# A nanobody against an arginine-rich face of a RelE/ParE toxin

Arginine poses a double problem for a binder. Its charged tip calls for water, a carboxylate or other hydrogen-bond acceptors, while the carbon chain beneath can pack like a hydrophobic side chain. The site considered here, on a type II toxin-antitoxin system RelE/ParE family toxin from a Verrucomicrobiae bacterium, sets a helix rich in arginines beside exposed nonpolar residues.

The target sequence, possibly one domain of the protein: MSFKVEFLAGAAGDLLSIYREISDFLDAHAEAFSTRLDRRLSQLSRFPELGPPFSERFRRLVLGKFPYAIFYSISGDRIFIHGIFQLQINPLLIKTRLKS

The starting nanobody: QVQLQESGGGLVQAGGSLRLSCAASGRSLSNYDMGWFRQAPGKEREFVAAVNRSGGSTYYADSVKGRFTISRDNAKNTVFLQMNSLKPEDTAVYYCAGSGLDYMSLYEEDFDYWGKGTQVTVSS

Predicted complex (target, then binder):
Amino acid sequence: MSFKVEFLAGAAGDLLSIYREISDFLDAHAEAFSTRLDRRLSQLSRFPELGPPFSERFRRLVLGKFPYAIFYSISGDRIFIHGIFQLQINPLLIKTRLKS
Amino acid sequence: QVQLQESGGGLVQAGGSLRLSCAASGRSLSNYDMGWFRQAPGKEREFVAAVNRSGGSTYYADSVKGRFTISRDNAKNTVFLQMNSLKPEDTAVYYCAGSGLDYMSLYEEDFDYWGKGTQVTVSS
């Protein structure tokens, strides 16, 4: 059974910012990032609890190969991507963003 | 640094059972997430089952869910795959694999340590 993965507006914005930053360095890295992201989201859609709990409502899935993590919630048969942040970001900033 | 050796494979009739073992040497498995993968002739290697390092979370491919059970015994430095209700489609070389990454993944490219494999053949 596969869960439907949906990007919320904040996460879509995070993704655009990440692509711009990576593409400024090298276009091939942006393609590799997109490929890795797609693979991890495909795995998440089959195993929604693959990312451990981050808080009561949110789970955190480390992307791997790139220094980012995906923050998401599960509701019914759907997975909502709320944000994509660098691993070293201050956790308080993540919690503030996810509450807003 | 971790060496993995599978055992317990063989020939079995459809509907039968086998128990695979994966013994580790060199380092304790307590810091590794462990998995089983399999490769049938002419096909790509595919995920079968995985268990995290604490043993608290298990993951199964849809094709084996309900029939296979992964387990680990960190004190014996061993991982097991109990295979019940075997089908001819389960015929493959089965590989034990380990990951020392600090995140869970079920993709083979995220596993750094591999056994040599053990053959399982399920006759009709």

Residues are numbered sequentially along each chain, without an antibody numbering scheme. All structures and binding outcomes here are predictions, with no experimental affinity data behind them. Each mutant is built on the best design so far and compared with it.

At the start, the nanobody's CDR3 loop lies against the target helix bearing Arg36, Arg39, Arg40 and Gln43, and reaches the target's Val62, Gly64 and Lys65. Together with Tyr59 from CDR2, it also covers the target's Phe47 and Leu50.

## The middle of CDR3 and neighbouring Tyr59

The Y103F mutant is predicted to keep about the same affinity. The binder's Tyr103 rests on the target's Val62 and Gly64; phenylalanine keeps those contacts and also touches target Arg40. This suggests that the hydroxyl contributes little. With no clear gain, tyrosine stays.

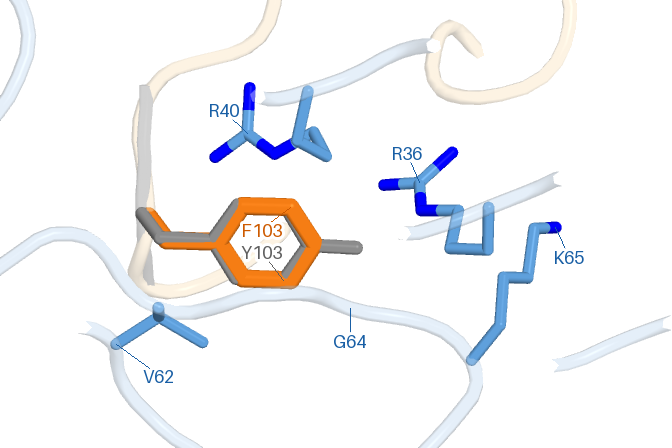
Y103F near target Arg40, Val62 and Gly64, with the old side chain in gray, the new one in orange and target residues in blue. Each close-up shows one of several predicted models, with close polar atoms joined by dashes; the text goes by what most predictions agree on, which may be fewer bonds.

For Y103L/L106S/D110E, predicted affinity is severely compromised, and no reliable binding geometry emerges. The edits remove the ring at binder position 103, strip away the leucine that lies against target Gln43, Phe47 and Leu50, and lengthen the acid that pairs with target Arg36 and Lys65. Any of these could be responsible.

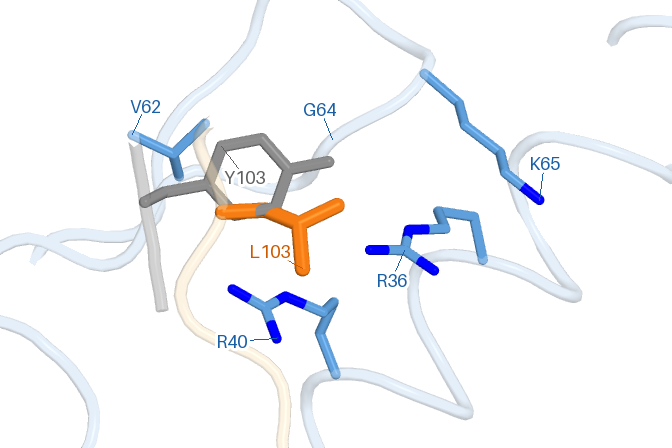
The Y103L edit, with target Arg40, Val62 and Gly64.

The modelled affinity of S105Y comes out far behind the best design so far. The binder's Ser105 only grazes target Arg40 and Gln43, yet with tyrosine there the complex cannot be placed with confidence. Light contact need not mean spare room: a ring may crowd the helix or distort the loop.

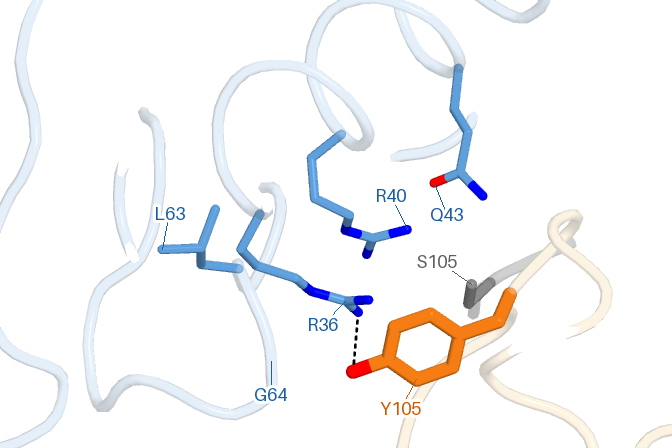
S105Y beside target Arg36, Arg40 and Gln43.

The Y59G mutant is predicted to lose much of its affinity and has no dependable docked structure. The binder's Tyr59 covers target Phe47 and Leu50. Glycine leaves no side chain to bury this nonpolar patch, and it may also loosen the binder's own backbone.

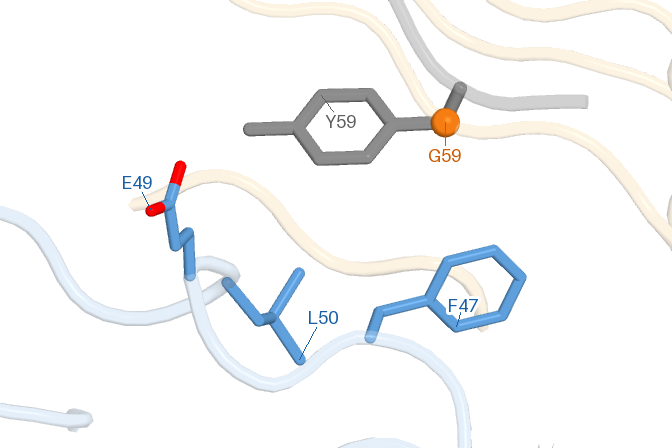
Y59G opposite target Phe47, Glu49 and Leu50.

With M104D, computed affinity is badly compromised and the binding mode becomes uncertain. The binder's Met104 touches target Leu50 and hydrogen-bonds through its backbone to target Arg40. Aspartate offers the same backbone, so the likelier trouble is a short, charged side chain beside a leucine. A basic target does not welcome acids everywhere.

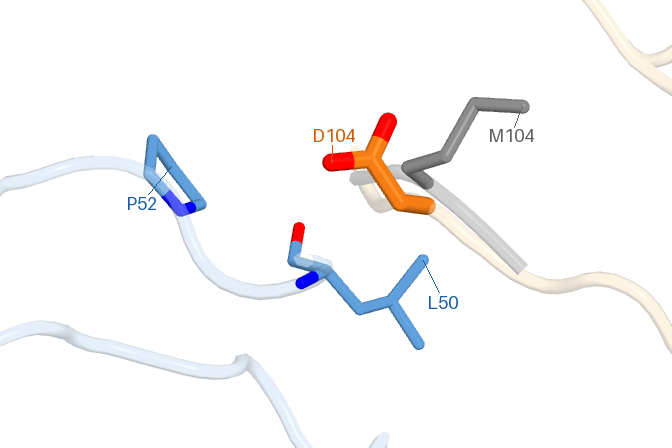
M104D near target Leu50 and Pro52.

## The acidic edge and the patch around target Phe47

The predicted affinity of E109D comes out about even. The binder's Glu109 forms salt bridges with target Arg36 and Arg39, whereas the shorter aspartate reaches only Arg39. Binder Leu106 also stops packing against target Gln43. These particular contacts appear dispensable, but nothing is gained and glutamate remains.

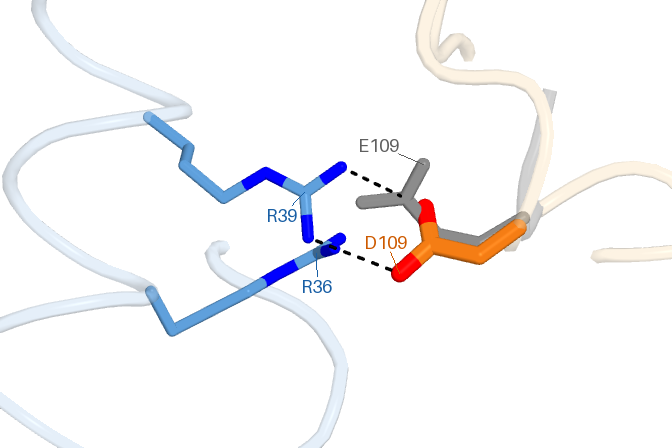
E109D with target Arg36 and Arg39.

The Y59F/S105H/L106I mutant is expected to lose a great deal of affinity, and its placement on the target is unresolved. The binder's Tyr59 and Leu106 share the target's Phe47 and Leu50, and both replacements remain suitably hydrophobic, though isoleucine branches closer to the backbone. Histidine at binder position 105 recalls the ring introduced by S105Y, but cannot be singled out as the cause.

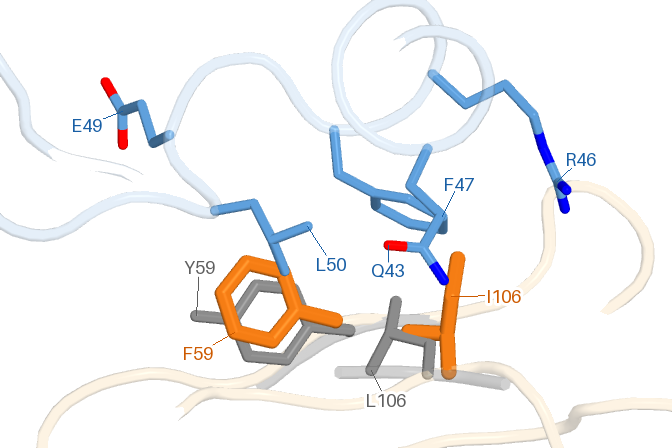
The Y59F and L106I edits around target Gln43, Phe47 and Leu50.

For Y103F/L106F/Y107S, predicted affinity is compromised, though less drastically. The binder's Phe103 behaves as it does alone, and Phe106 still packs against target Gln43, Phe47 and Leu50, but without the backbone hydrogen bond to Gln43. Binder Tyr107 lies along target Arg39 and Gln43 and hydrogen-bonds to the Arg39 backbone; serine exchanges all that for a hydrogen bond to Gln43. Since Y103F alone is neutral, suspicion falls on the other edits, without separating them.

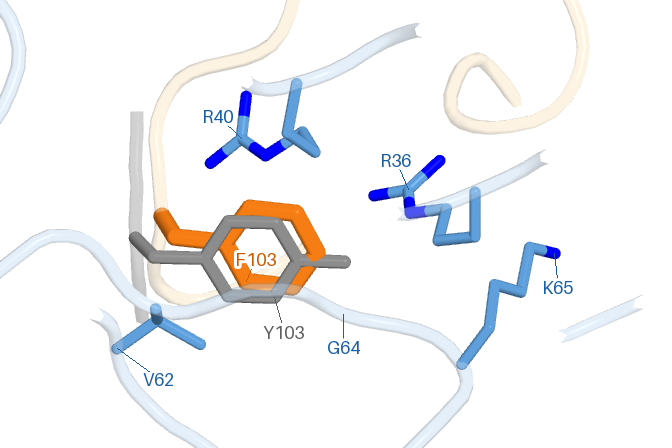
The Y103F edit among target Arg40, Val62 and Gly64.

The computed affinity of Y59I comes out far behind, with no convincing model of the complex. Isoleucine is hydrophobic, so nonpolar character alone seems insufficient at this binder position. Taken with Y59G, the result suggests that covering target Phe47 and Leu50 takes the reach or flat face of tyrosine.

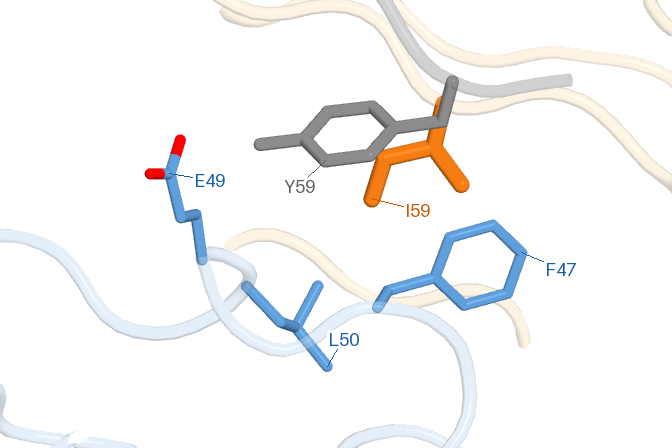
Y59I opposite target Phe47 and Leu50.

The S105F/Y107F/D110Q mutant is predicted to lose affinity heavily and finds no trustworthy orientation. The binder gains a ring at position 105, loses the hydroxyl that can bond to the target's Arg39 backbone, and gives up the charge facing target Arg36 and Lys65. Each change is a plausible liability.

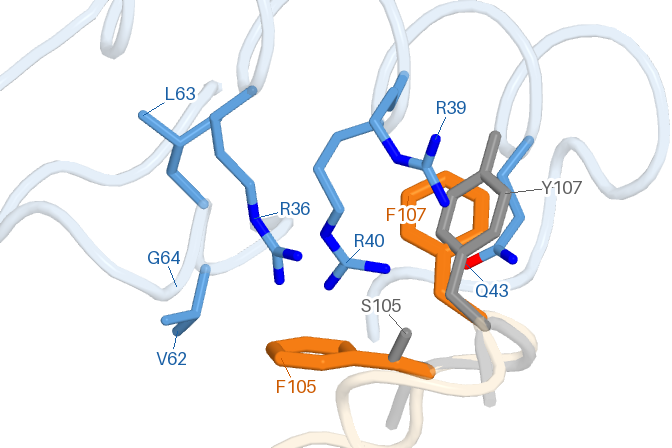
The Y107F and S105F edits near target Arg39, Arg40 and Gln43, with the mutant laid onto the earlier design's pose.

## The arginine helix and the Val62 strand

With Y107M, predicted affinity is improved. The binder gives up tyrosine's hydrogen bond to the target's Arg39 backbone, but methionine keeps the packing against Arg39 and Gln43 and extends it to target Arg36 and Arg40. A flexible nonpolar chain probably settles among these long side chains more easily than a rigid ring, leaving their polar tips free. This mutant becomes the best design so far, and Met107 is carried forward.

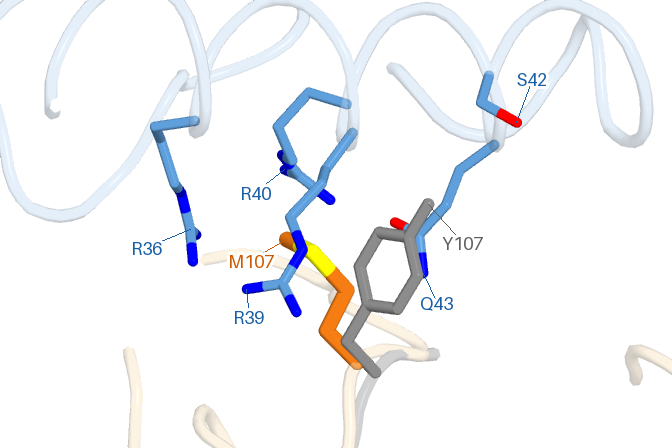
Y107M among target Arg36, Arg39, Arg40 and Gln43.

The modelled affinity of Y103E, set against this new reference, comes out far behind. The binder's Tyr103 now touches target Arg40 as well as Val62 and Gly64, and glutamate retains only Val62. It forms no salt bridge with the arginine, so it probably pays for shedding water without any electrostatic return.

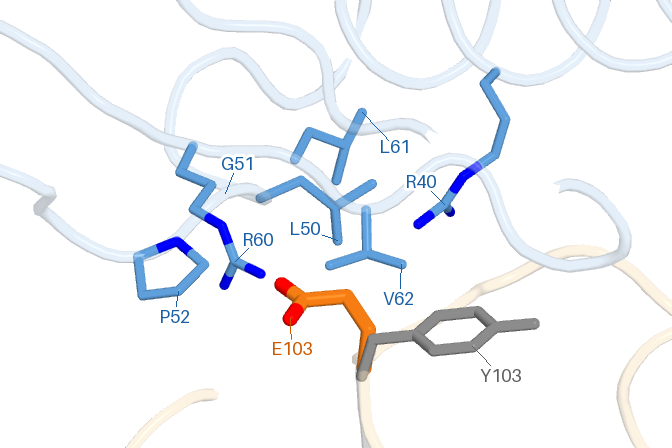
Y103E near target Arg40, Leu61 and Val62.

The Y59W/S105R/L106M mutant is predicted to lose much of its affinity, leaving no credible bound arrangement. Both binder residues over target Phe47 and Leu50 change shape, and a long cation replaces the small serine near target Arg40. Charge repulsion and crowding are reasonable guesses, but these edits cannot be disentangled.

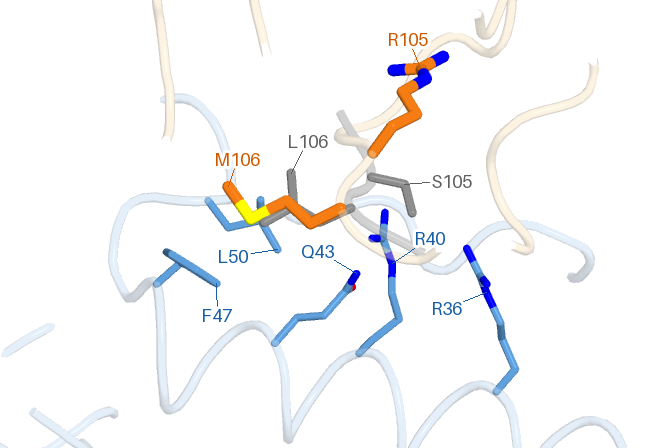
The L106M and S105R edits with target Arg40, Gln43, Phe47 and Leu50.

For D102Y, computed affinity is essentially unaltered. The binder's Asp102 has no lasting contact with the target, while tyrosine reaches target Val62. A new contact is not automatically a useful one, and this one may be too peripheral to matter alone. The best design so far keeps its aspartate.

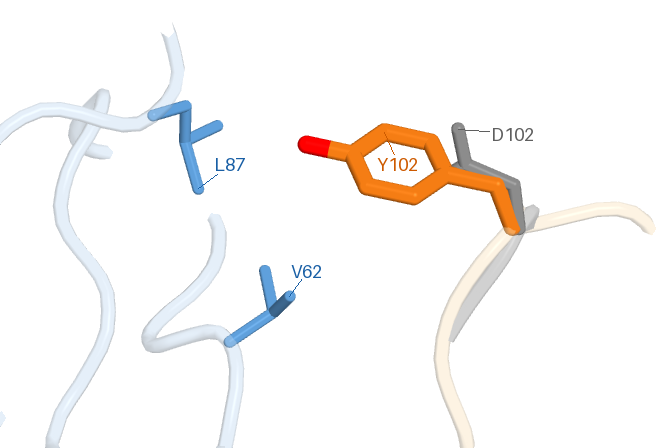
D102Y beside target Val62 and Leu87.

The predicted affinity of D110Y comes out far behind, and the model no longer settles on a binding mode. The binder's Asp110 makes salt bridges with target Arg36 and Lys65, which a neutral ring cannot replace. Lost charge, added bulk or both could account for the drop.

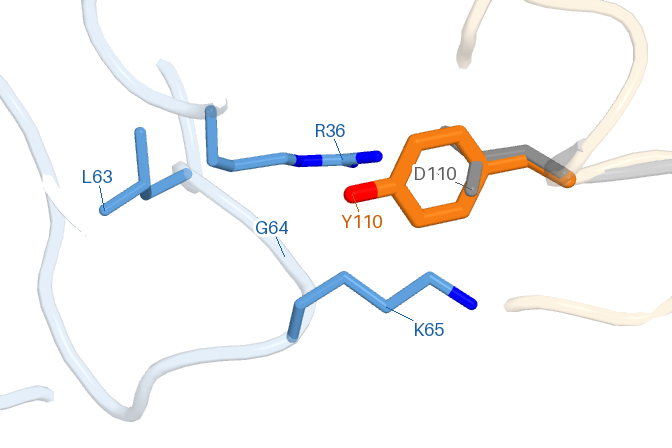
D110Y near target Arg36 and Lys65, with the mutant laid onto the earlier design's pose.

The Y103Q mutant is expected to lose affinity by a wide margin. Glutamine leaves the tyrosine's contacts with target Arg40 and Gly64, packs instead on target Pro52, Leu61 and Val62, and hydrogen-bonds to the Val62 backbone. Because this neutral residue fares poorly too, charge is unlikely to be the whole explanation for Y103E. With phenylalanine tolerated, the simplest inference is that this binder position prefers an aromatic ring.

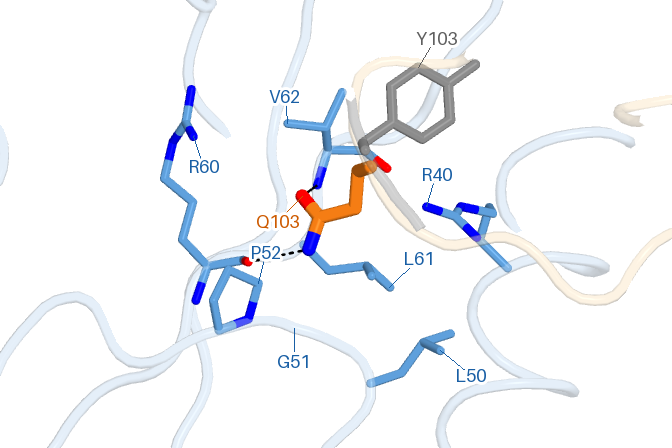
Y103Q with target Arg40, Pro52, Leu61 and Val62.

## Along the length of CDR3

With G100D/D102Y/M107L, predicted affinity is improved. Binder position 100 makes no persistent target contact as either glycine or aspartate, and Tyr102 again rests on target Val62. The binder's Leu107 packs against target Arg39, Arg40 and Gln43 but lacks methionine's contact with Arg36, while the unedited Ser105 gains a hydrogen bond to target Arg40.

The loop may be better seated overall, but no single edit can take the credit: D102Y alone is neutral, and the others are not isolated. All three are carried forward in the best design so far.

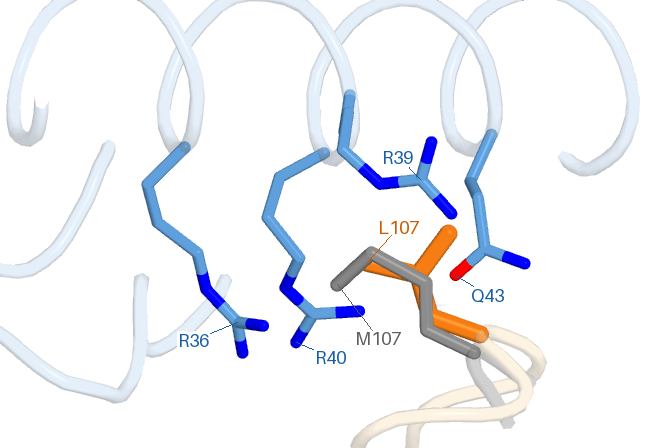
The M107L edit among target Arg36, Arg39, Arg40 and Gln43.

The computed affinity of Y102H/L106V/D110T comes out far behind, with no well-defined complex. The binder's ring on target Val62 becomes smaller and more polar, its leucine over target Gln43, Phe47 and Leu50 is shortened, and its salt bridge to target Arg36 is removed. The charge loss echoes D110Y, although the packing changes could matter as much.

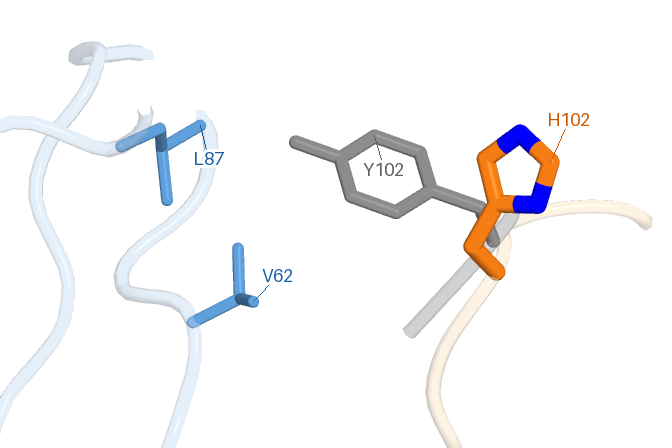
The Y102H edit near target Val62 and Leu87, with the mutant laid onto the earlier design's pose.

The L107F mutant is predicted to suffer a large loss of affinity and cannot be docked reliably. The binder's Leu107 fits against target Arg39, Arg40 and Gln43, where a rigid ring may sit awkwardly. Size alone is no explanation, since the starting design accommodates tyrosine here. Tyrosine's hydrogen bond may compensate for an imperfect fit in a way phenylalanine cannot, though the surrounding loop also differs.

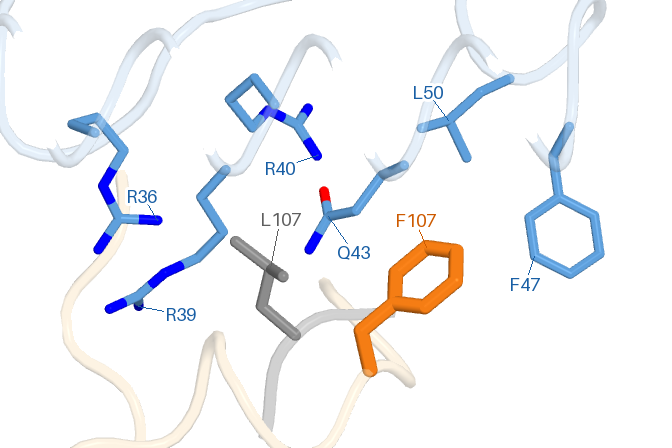
L107F near target Arg39, Arg40 and Gln43.

## The whole interface

The best design overall carries G100D/D102Y/Y107L relative to the start. Its predicted binding is far better than that of the starting nanobody, and its interface is modelled with confidence.

Its sequence: QVQLQESGGGLVQAGGSLRLSCAASGRSLSNYDMGWFRQAPGKEREFVAAVNRSGGSTYYADSVKGRFTISRDNAKNTVFLQMNSLKPEDTAVYYCAGSDLYYMSLLEEDFDYWGKGTQVTVSS

The framework also takes part in this model. The binder's Phe47 packs against the target's Phe47, and the binder's Asp62 forms a salt bridge with target Arg46 and a hydrogen bond to the backbone of target Met1. Neither position is probed by an edit.

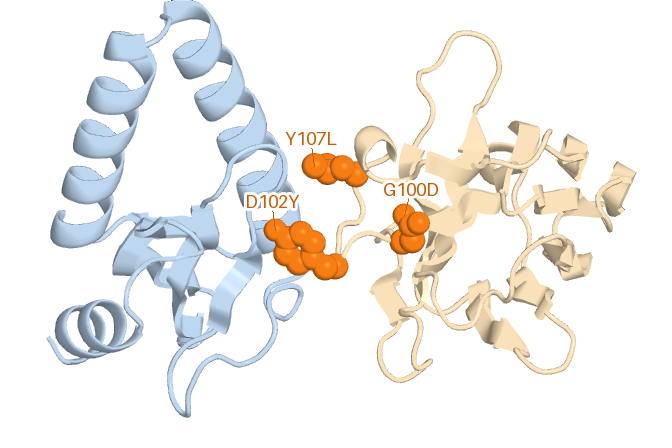
The whole final complex, with the target in pale blue, the binder in pale orange and the side chains that differ from the start as orange spheres.

## What this target wants from a binder

The predictions favor nonpolar packing along the target's arginine helix, with acids at the edge. At binder position 107, against target Arg39, Arg40 and Gln43, they favor methionine or, alongside G100D/D102Y, leucine. Binder Asp110, paired with target Arg36, is worth keeping, while position 109 accepts either acid opposite target Arg39.

Over the target's Phe47 and Leu50, the models favor the binder's Tyr59 and Leu106, with Met104 also on Leu50. The evidence for Leu106 is weaker because it changes only in combination with other edits. Binder position 103 appears to need an aromatic ring against target Val62 and Gly64, and position 105 does best as the small serine that can hydrogen-bond to target Arg40.

The predictions argue against glycine or isoleucine at binder position 59, glutamate or glutamine at 103, aspartate at 104, bulk at 105, phenylalanine at 107 and tyrosine at 110. Above all, they favor matching each side chain to the part of the surface it actually touches: carboxylates for the arginine tips, and well-fitting nonpolar groups for the carbon beneath and beside them.